Fitting a nanobody to a Thermobacillus NIPSNAP domain

The surface that the nanobody covered was made of a loop, the neighboring strands and a stretch of helix bearing both charged and hydrophobic side chains. It belonged to a NIPSNAP domain-containing protein from Thermobacillus, of which the sequence here may represent a single domain. All structures were computed, and each outcome is a predicted shift in binding that was never measured.

Target: MFICFAEYRIAEENRERYLELMARLRPSYPMVYLYEGTDQPGLFVEVWEAGTREEAERLRAMRLAPDSPWNPVNRLASGTVRMWMFHSV

Starting nanobody: QVQLQESGGGLVQAGGSLRLSCVASGRSASIGQMVWFRQAPGKERKFVAAIGWSRTKEAESVKGRFTISRDNAKNTVHLQMNSLKPEDTAVYYCHSFDVDDYKDYWGKGTQVTVSS

Co-folded model of the target and the binder:
């Protein structure tokens, strides 16, 4: 199994807009898991699960594409959103 | 192209059970994720349950009553609906997002009617 991992901050002024956007997007993407830092408010982690390396690569490409439905999330985040791939051991 | 076909709907009394199926066909046999939505007359389509690779998600209104599962050998996702209530009456749709062409695919829906 593979995952794509992203970590980013959302400024407090954008928090409600961000959570609202995520609530609209996430129901159609069941492989996405969203977390907030237990001791770091405003720090969010996305974990995207995939069954194959190829699926993970395509999910990462889609998540970061300028024309994807996820691009508005990138505009709300502080800095550039990047994603890394990991596999289970 | 992906095609989705729902089945298993029908009329059932309150407290009863139904098992819905969604069969995927077309490109790639692997079903990475699938979502069940439902739509009651005059209402918006609402999330019911979803299955990813390793985990499932259920709407709060169905948690404990509905169970989603996958049979990858048959490219089929099931929704086991127990303890049905009149409020569960709706057309149930399966949905999948295809990462290869970035498109949403919907089935035609299956009617579930729960009588008092």
């Amino acid at each position: 199994m593979f995952i794509c991992f992203a970590e980013y901050r959302i400024a407090e002024e954008n928090r409600e807009r961000y959570l609202e956007l995520m609530a609209r997007l996430r129901p159609s993407y069941p492989m996405v898991y969203l977390y907030e830092g237990t001791d770091q408010p405003g720090l969010f982690v996305e974990v995207w699960e995939a069954g194959t390396r190829e699926e993970a690569e395509r999910l990462r490409a889609m998540r970061l594409a300028p024309d994807s439905p996820w691009n508005p999330v990138n505009r709300l985040a502080s800095g550039t959103v990047r994603m890394w791939m990991f596999h289970s051991v | 192209q992906v095609q989705l076909q729902e089945s298993g709907g029908g009329l059932v009394q309150a407290g009863g059970s139904l098992r819905l199926s969604c069969v995927a066909s077309g490109r790639s046999a692997s079903i990475g994720q699938m979502v069940w939505f439902r739509q009651a007359p005059g209402k918006e389509r609402k999330f019911v349950a979803a299955i990813g690779w390793s985990r499932t998600k259920e709407a709060e209104s169905v948690k404990g009553r509905f169970t989603i599962s996958r049979d990858n050998a048959k490219n089929t996702v099931h929704l086991q609906m127990n303890s049905l209530k009149p409020e569960d009456t709706a057309v149930y749709y399966c949905h999948s997002f295809d990462v290869d062409d970035y498109k949403d695919y919907w089935g035609k829906g299956t009617q579930v009617t729960v009588s008092s």

Residues are numbered sequentially along each chain, without an antibody numbering scheme. At the start, the nanobody's CDR1 lay over the target's Pro30 and Met31, CDR2 reached the strand residues Tyr33 and Glu49, and CDR3 met the helix carrying Arg58, Leu59 and Met62. Each trial made replacements in the best nanobody so far, called the template, and was compared with it.

The first trial, Gln33Arg + Phe97Thr + Val99Thr, was far inferior by the score. In the template, Gln33 of CDR1 rested on the target's Pro30 and Met31, while in CDR3 Phe97 met Tyr29 and Met62, and Val99 met Arg58 and Leu59. The variant could not be placed reliably. Making a largely nonpolar contact more polar may have been costly, but no single replacement could be blamed.

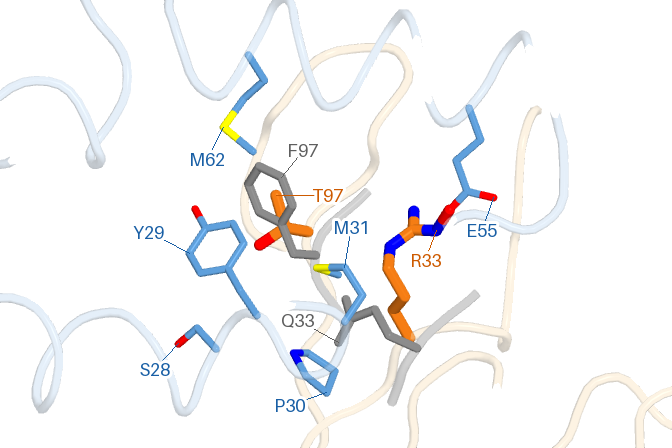
Gln33Arg and Phe97Thr near the target's Tyr29, Pro30, Met31 and Met62, with old side chains gray, new ones orange and target residues blue. These views use one predicted model apiece and draw its polar contacts as dashes; a bond that most other predictions lack is treated as absent in the text.

Ile51Arg, in CDR2, proved inferior. Isoleucine and arginine both only grazed the target's Pro30, so the contacts did not explain the difference.

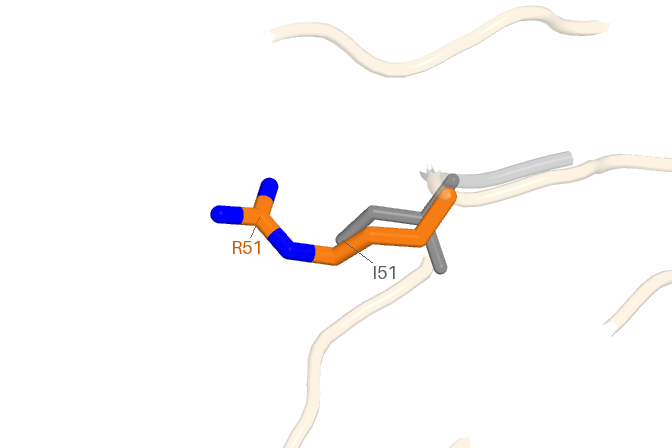
Ile51Arg, with no target residue near enough to be drawn.

The opposite charge, Ile51Glu, was also inferior by the score. Glutamate kept no steady contact with the target, although the nanobody's Lys57 gained a hydrogen bond to the backbone of the target's Pro30. Since both charges fared poorly, the hydrophobic isoleucine may have served mainly to support the nanobody's own structure.

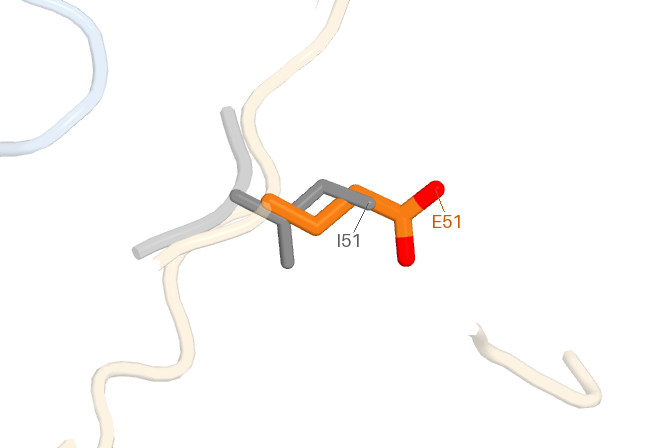
Ile51Glu, with no target residue within drawing range.

Arg55Ile gave a far inferior design. This CDR2 arginine had lain against the target's Tyr33, and without it the docking became uncertain. A long, positively charged side chain can lie along an aromatic ring, an arrangement that the shorter, branched isoleucine probably could not reproduce.

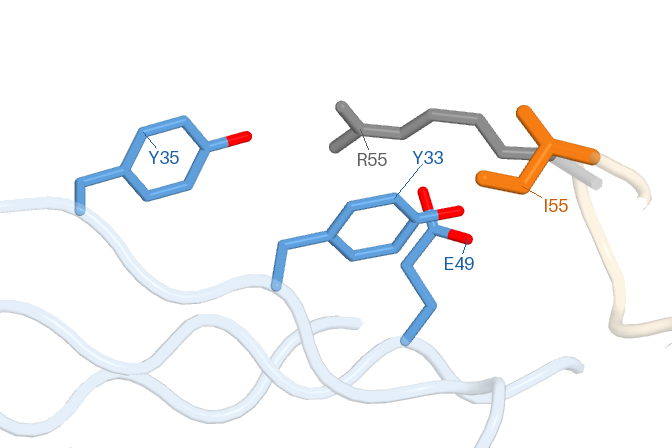
Arg55Ile beside the target's Tyr33, Tyr35 and Glu49.

With Tyr102Trp, in CDR3, the score marked the design as inferior. The tyrosine had rested on the target's Met62, whereas the tryptophan variant had no dependable position. Both rings can suit methionine, so the larger size or the missing hydroxyl may have mattered.

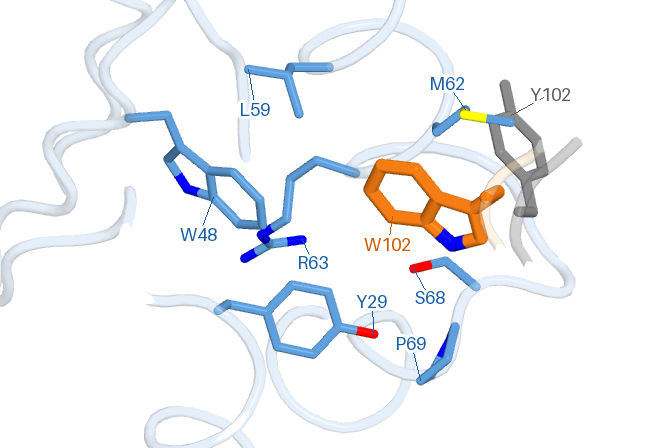
Tyr102Trp among target residues including Tyr29, Leu59, Met62 and Pro69.

Phe97Glu was far inferior. The nanobody lost the ring that met the target's Tyr29 and Met62, and no trustworthy complex emerged. A carboxylate sheds its water only at a high cost, which these uncharged neighbors were unlikely to repay.

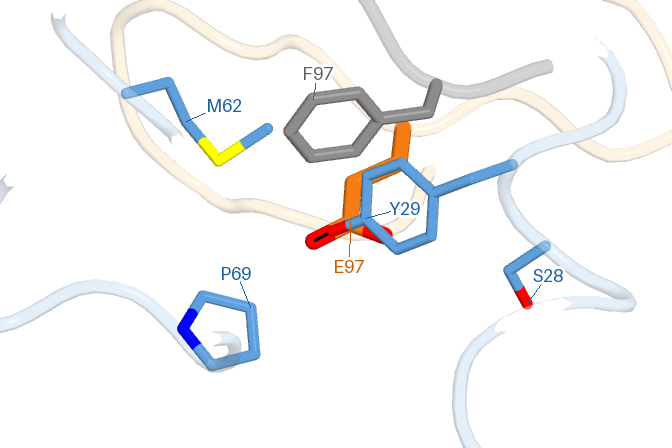
Phe97Glu near the target's Ser28, Tyr29, Met62 and Pro69.

Arg55Thr likewise ranked far inferior by the score. The nanobody's arrangement on the target was again uncertain once the arginine against Tyr33 was gone. Polar threonine did no better than nonpolar isoleucine, suggesting that reach, positive charge or both were needed.

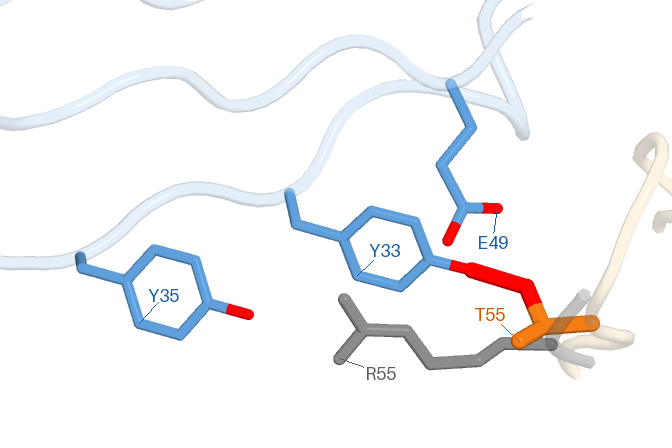
Arg55Thr with the target's Tyr33, Tyr35 and Glu49.

Gln33Gly was superior by the score and became the template. Glycine only brushed the target's Pro30 and Met31, where glutamine had made fuller contact. However, the nanobody's Ile31 now reached the target's Glu55 and Leu59, and its Trp53 gave up contact and a hydrogen bond with Glu55 while gaining Met1. Removing a side chain may have let the loops settle more favorably.

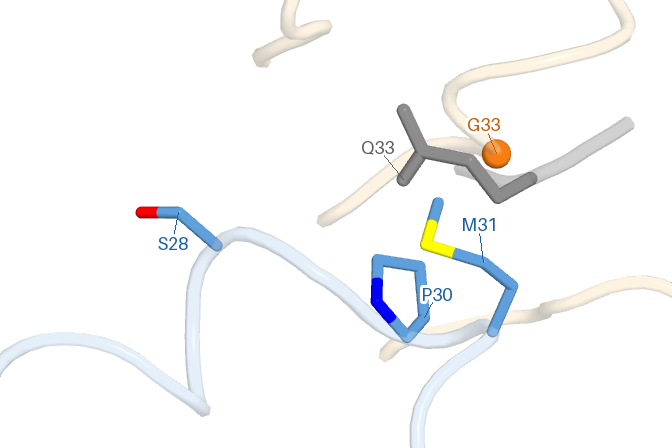
Gln33Gly by the target's Ser28, Pro30 and Met31.

Val99Ile, in CDR3, came out inferior. In the new template, valine lay on the target's Met62; isoleucine instead met Arg58 and Leu59. The nanobody's Ile31 lost its helix contacts, and its Ser54 lost a backbone hydrogen bond to the target's Glu49. One extra carbon was apparently enough to shift the fit elsewhere.

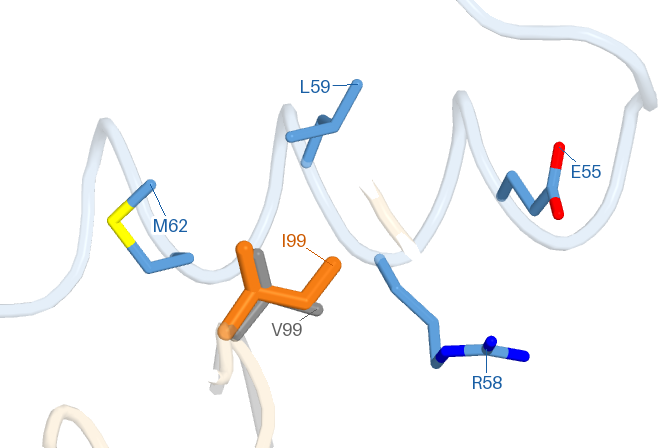
Val99Ile alongside the target's Glu55, Arg58, Leu59 and Met62.

The combination Ser28Glu + Ser54Arg + Lys57Trp was far inferior. The nanobody's Ser28, in CDR1, had hydrogen bonded to the target's Arg58, and Ser54, in CDR2, to Glu49. Nearby, its Lys57 had lain on the target's Tyr33 and bonded to the Val32 backbone, although it sat close to the like charge of Arg26. The variant could not be positioned with confidence. The new charges looked complementary to the target, but larger side chains may not have fitted, and their separate effects were unknown.

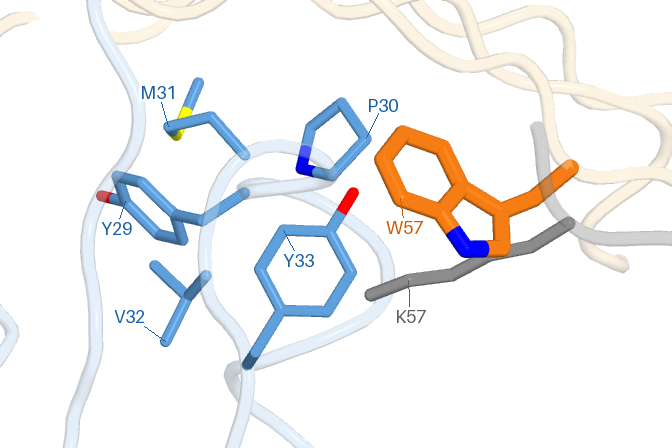
Lys57Trp beside the target's segment from Tyr29 to Tyr33.

Asp104His, in CDR3, was far superior by the score and was carried forward. Aspartate had made no lasting contact, whereas histidine lay against the target's Ser28 and Tyr29 and hydrogen bonded to Tyr29. A ring with polar nitrogens can do both jobs, which probably suited this spot. The nanobody's framework Phe37 also reached the target's Pro27, Val99 met Arg58, and Tyr102 bonded to the Arg58 backbone. In exchange, the nanobody's Ile31 left the helix and its Val35 left the target's Ser28.

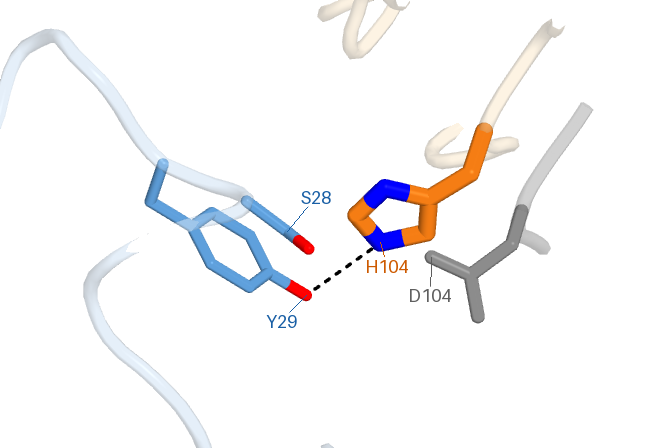
Asp104His next to the target's Ser28 and Tyr29.

Phe97Gly gave an inferior result. The ring's contacts with the target's Tyr29 and Met62 were replaced by a hydrogen bond between the glycine backbone and that of the target's Ser28. The nanobody's His95 also bonded to that serine and its Val99 reached Met62, but Phe37 left Pro27, and Lys57 and Tyr102 lost their bonds to the target's backbone. The gains apparently made up only partly for these losses.

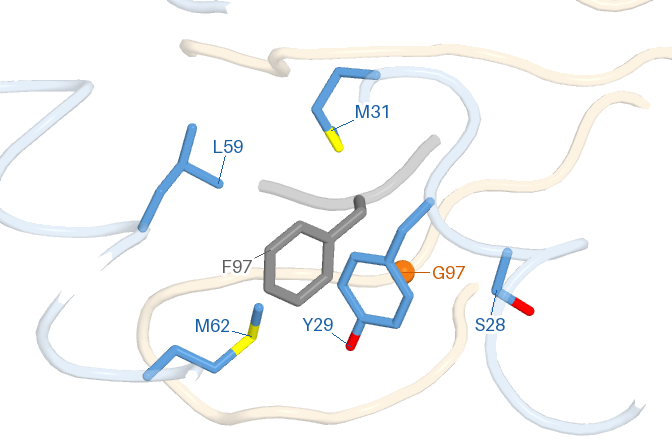
Phe97Gly amid the target's Ser28, Tyr29, Met31, Leu59 and Met62.

Arg55Lys left the score about level, and arginine was retained. By now the arginine touched the target's Tyr33, hydrogen bonded to Tyr35 and formed a salt bridge with Glu49. Lysine kept both tyrosine contacts without the salt bridge. Taken with the isoleucine and threonine results, this suggested that a long, basic side chain reaching the tyrosines mattered more than the ion pair.

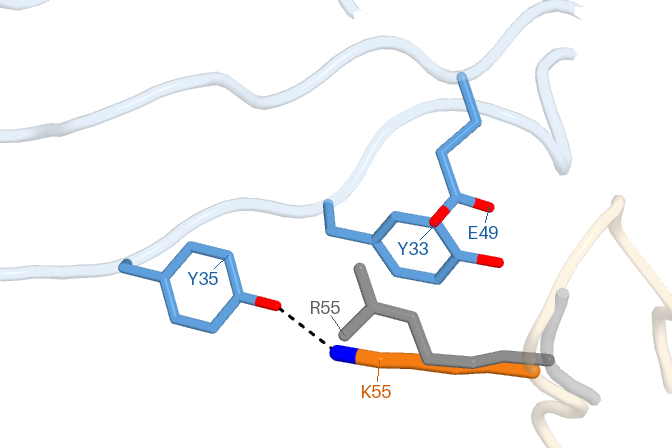
Arg55Lys near the target's Tyr33, Tyr35 and Glu49.

By the score, Phe97Leu was far inferior. Leucine still touched the target's Tyr29 but not Met62, and the nanobody's Tyr102 lost both its contact and its hydrogen bond with Arg58. Hydrophobicity alone therefore seemed insufficient, and the flat ring appeared important. Glycine had cost less, perhaps because it allowed compensating hydrogen bonds.

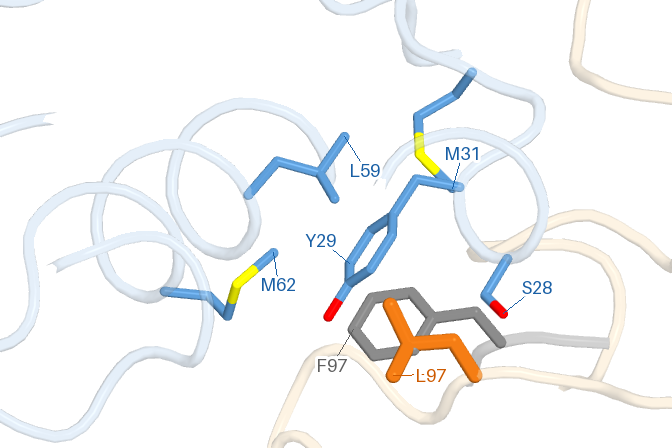
Phe97Leu among the target's Ser28, Tyr29, Met31, Leu59 and Met62.

Ala29Ser, in CDR1, was essentially tied with the template and was not kept. Alanine had only skimmed the target's Glu55, and serine made no steady contact. Exchanging small side chains at the edge of the interface seemed to matter little.

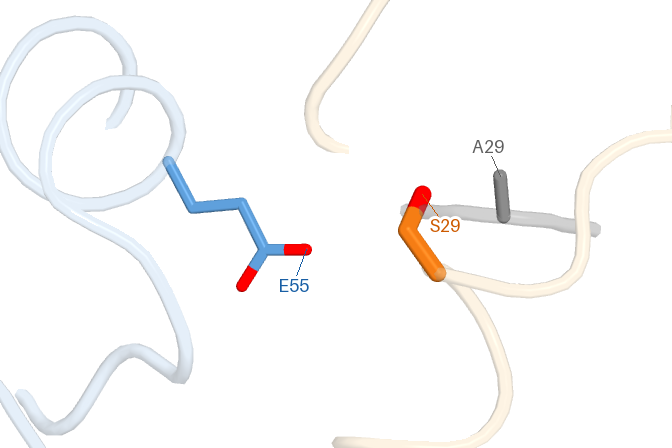
Ala29Ser with the target's Glu55.

Ser54Pro produced a far inferior design. Serine had hydrogen bonded to the target's Glu49 through both backbone and side chain, whereas proline only brushed Glu49 and Met1. Proline has neither a backbone NH nor a hydroxyl, which probably accounted for much of the loss. The nanobody's Trp53 also left Glu49, and its Arg55 and Tyr102 lost hydrogen bonds, despite new contacts with the target's Met1, Pro30 and Asp67.

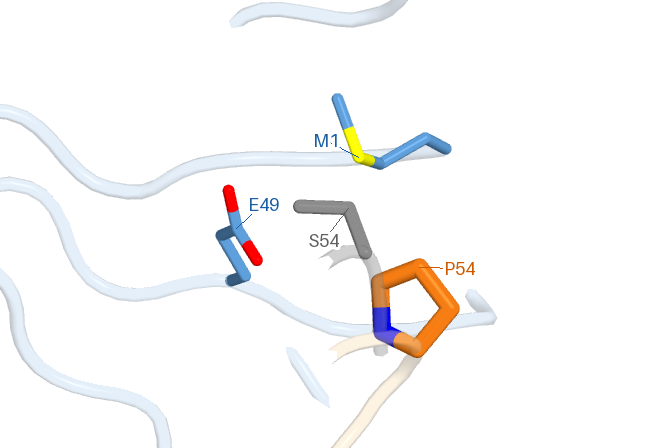
Ser54Pro near the target's Met1 and Glu49.

Ala29Leu was inferior by the score. Unlike alanine, which grazed the target's Glu55, leucine held no contact of its own. Other nanobody residues gained contacts with the target's Met1, Glu55 and Pro69, but Ser54, Arg55 and Tyr102 each lost a hydrogen bond. Because serine had been tolerated, bulk may have disturbed the fit indirectly.

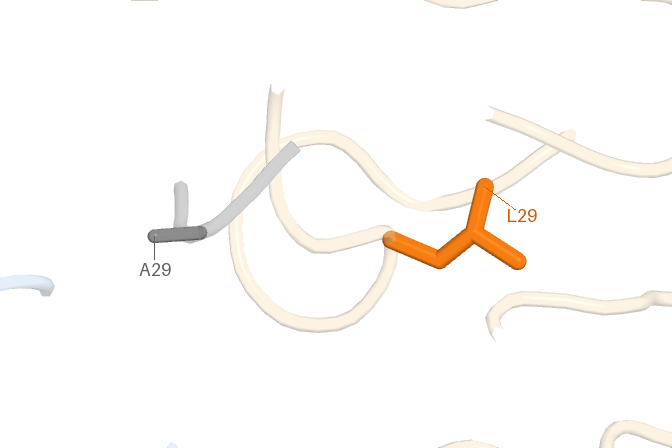
Ala29Leu, with the old nanobody laid onto the new pose and no target residue close enough to be drawn.

Ser30Gly + Trp53Leu + Asp100Phe was superior by the score and became the template. In CDR1, serine had just touched the target's Glu55, whereas glycine bonded to it through the backbone. In CDR2, leucine kept tryptophan's contacts with Glu49 and Ala50 but not Gly51. In CDR3, aspartate's salt bridge with Arg58 gave way to a phenylalanine lying on Glu54, Glu55 and Arg58, with a backbone hydrogen bond to Arg58. The nanobody's Arg55 lost its salt bridge to Glu49. Charged side chains have nonpolar stems that a ring can cover, which may have helped, but none of the replacements was tested alone.

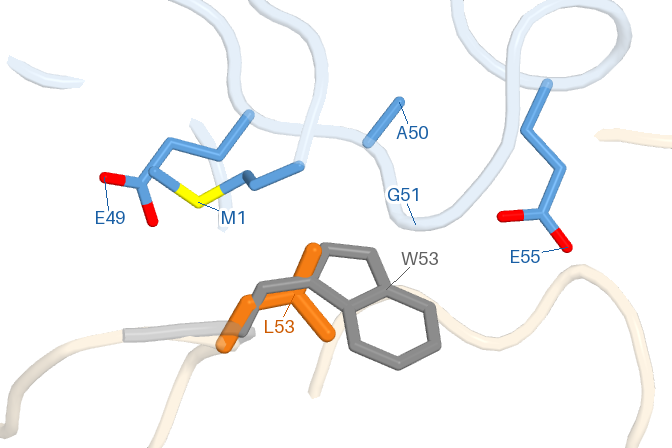
Trp53Leu beside the target's Met1, Glu49, Ala50, Gly51 and Glu55.

This was the best design overall, carrying Ser30Gly + Gln33Gly + Trp53Leu + Asp100Phe + Asp104His. It was far superior to the start by the score, and its interface was predicted with confidence.

Final nanobody: QVQLQESGGGLVQAGGSLRLSCVASGRSAGIGGMVWFRQAPGKERKFVAAIGLSRTKEAESVKGRFTISRDNAKNTVHLQMNSLKPEDTAVYYCHSFDVFDYKHYWGKGTQVTVSS

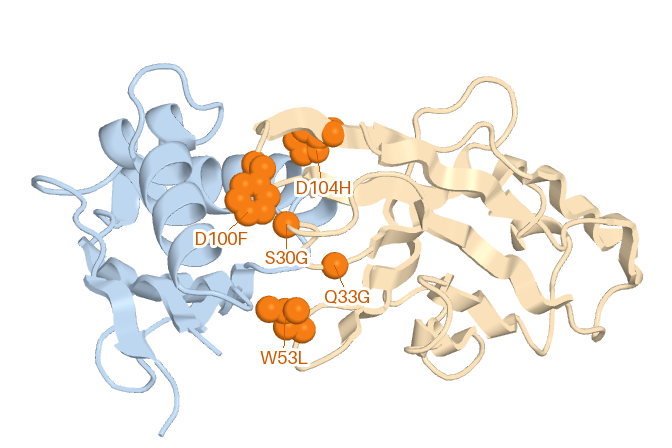
The final complex, with the target pale blue, the nanobody pale orange and side chains that differ from the start as orange spheres.

Against this target, the predictions favored covering the segment from Pro27 to Met31 with rings. The nanobody's Phe97 bridged the target's Tyr29, Met31 and Met62, its His104 touched and hydrogen bonded to Tyr29, and its framework Phe37 and Phe47 covered Pro27. At the strands, they favored a small hydrogen-bond donor at nanobody position 54 for the target's Glu49, and arginine or lysine at 55 for Tyr33 and Tyr35. Along the helix, they favored Val99 and Tyr102 and, as a set with Leu53, Gly30 and Phe100, with backbone hydrogen bonds and close packing in place of a salt bridge. Glycine was preferred to glutamine at 33. The changes to avoid, by these predictions, were losing the ring at nanobody position 97, proline at 54, short uncharged side chains at 55, charge at 51, and extra bulk at 29, 99 or 102.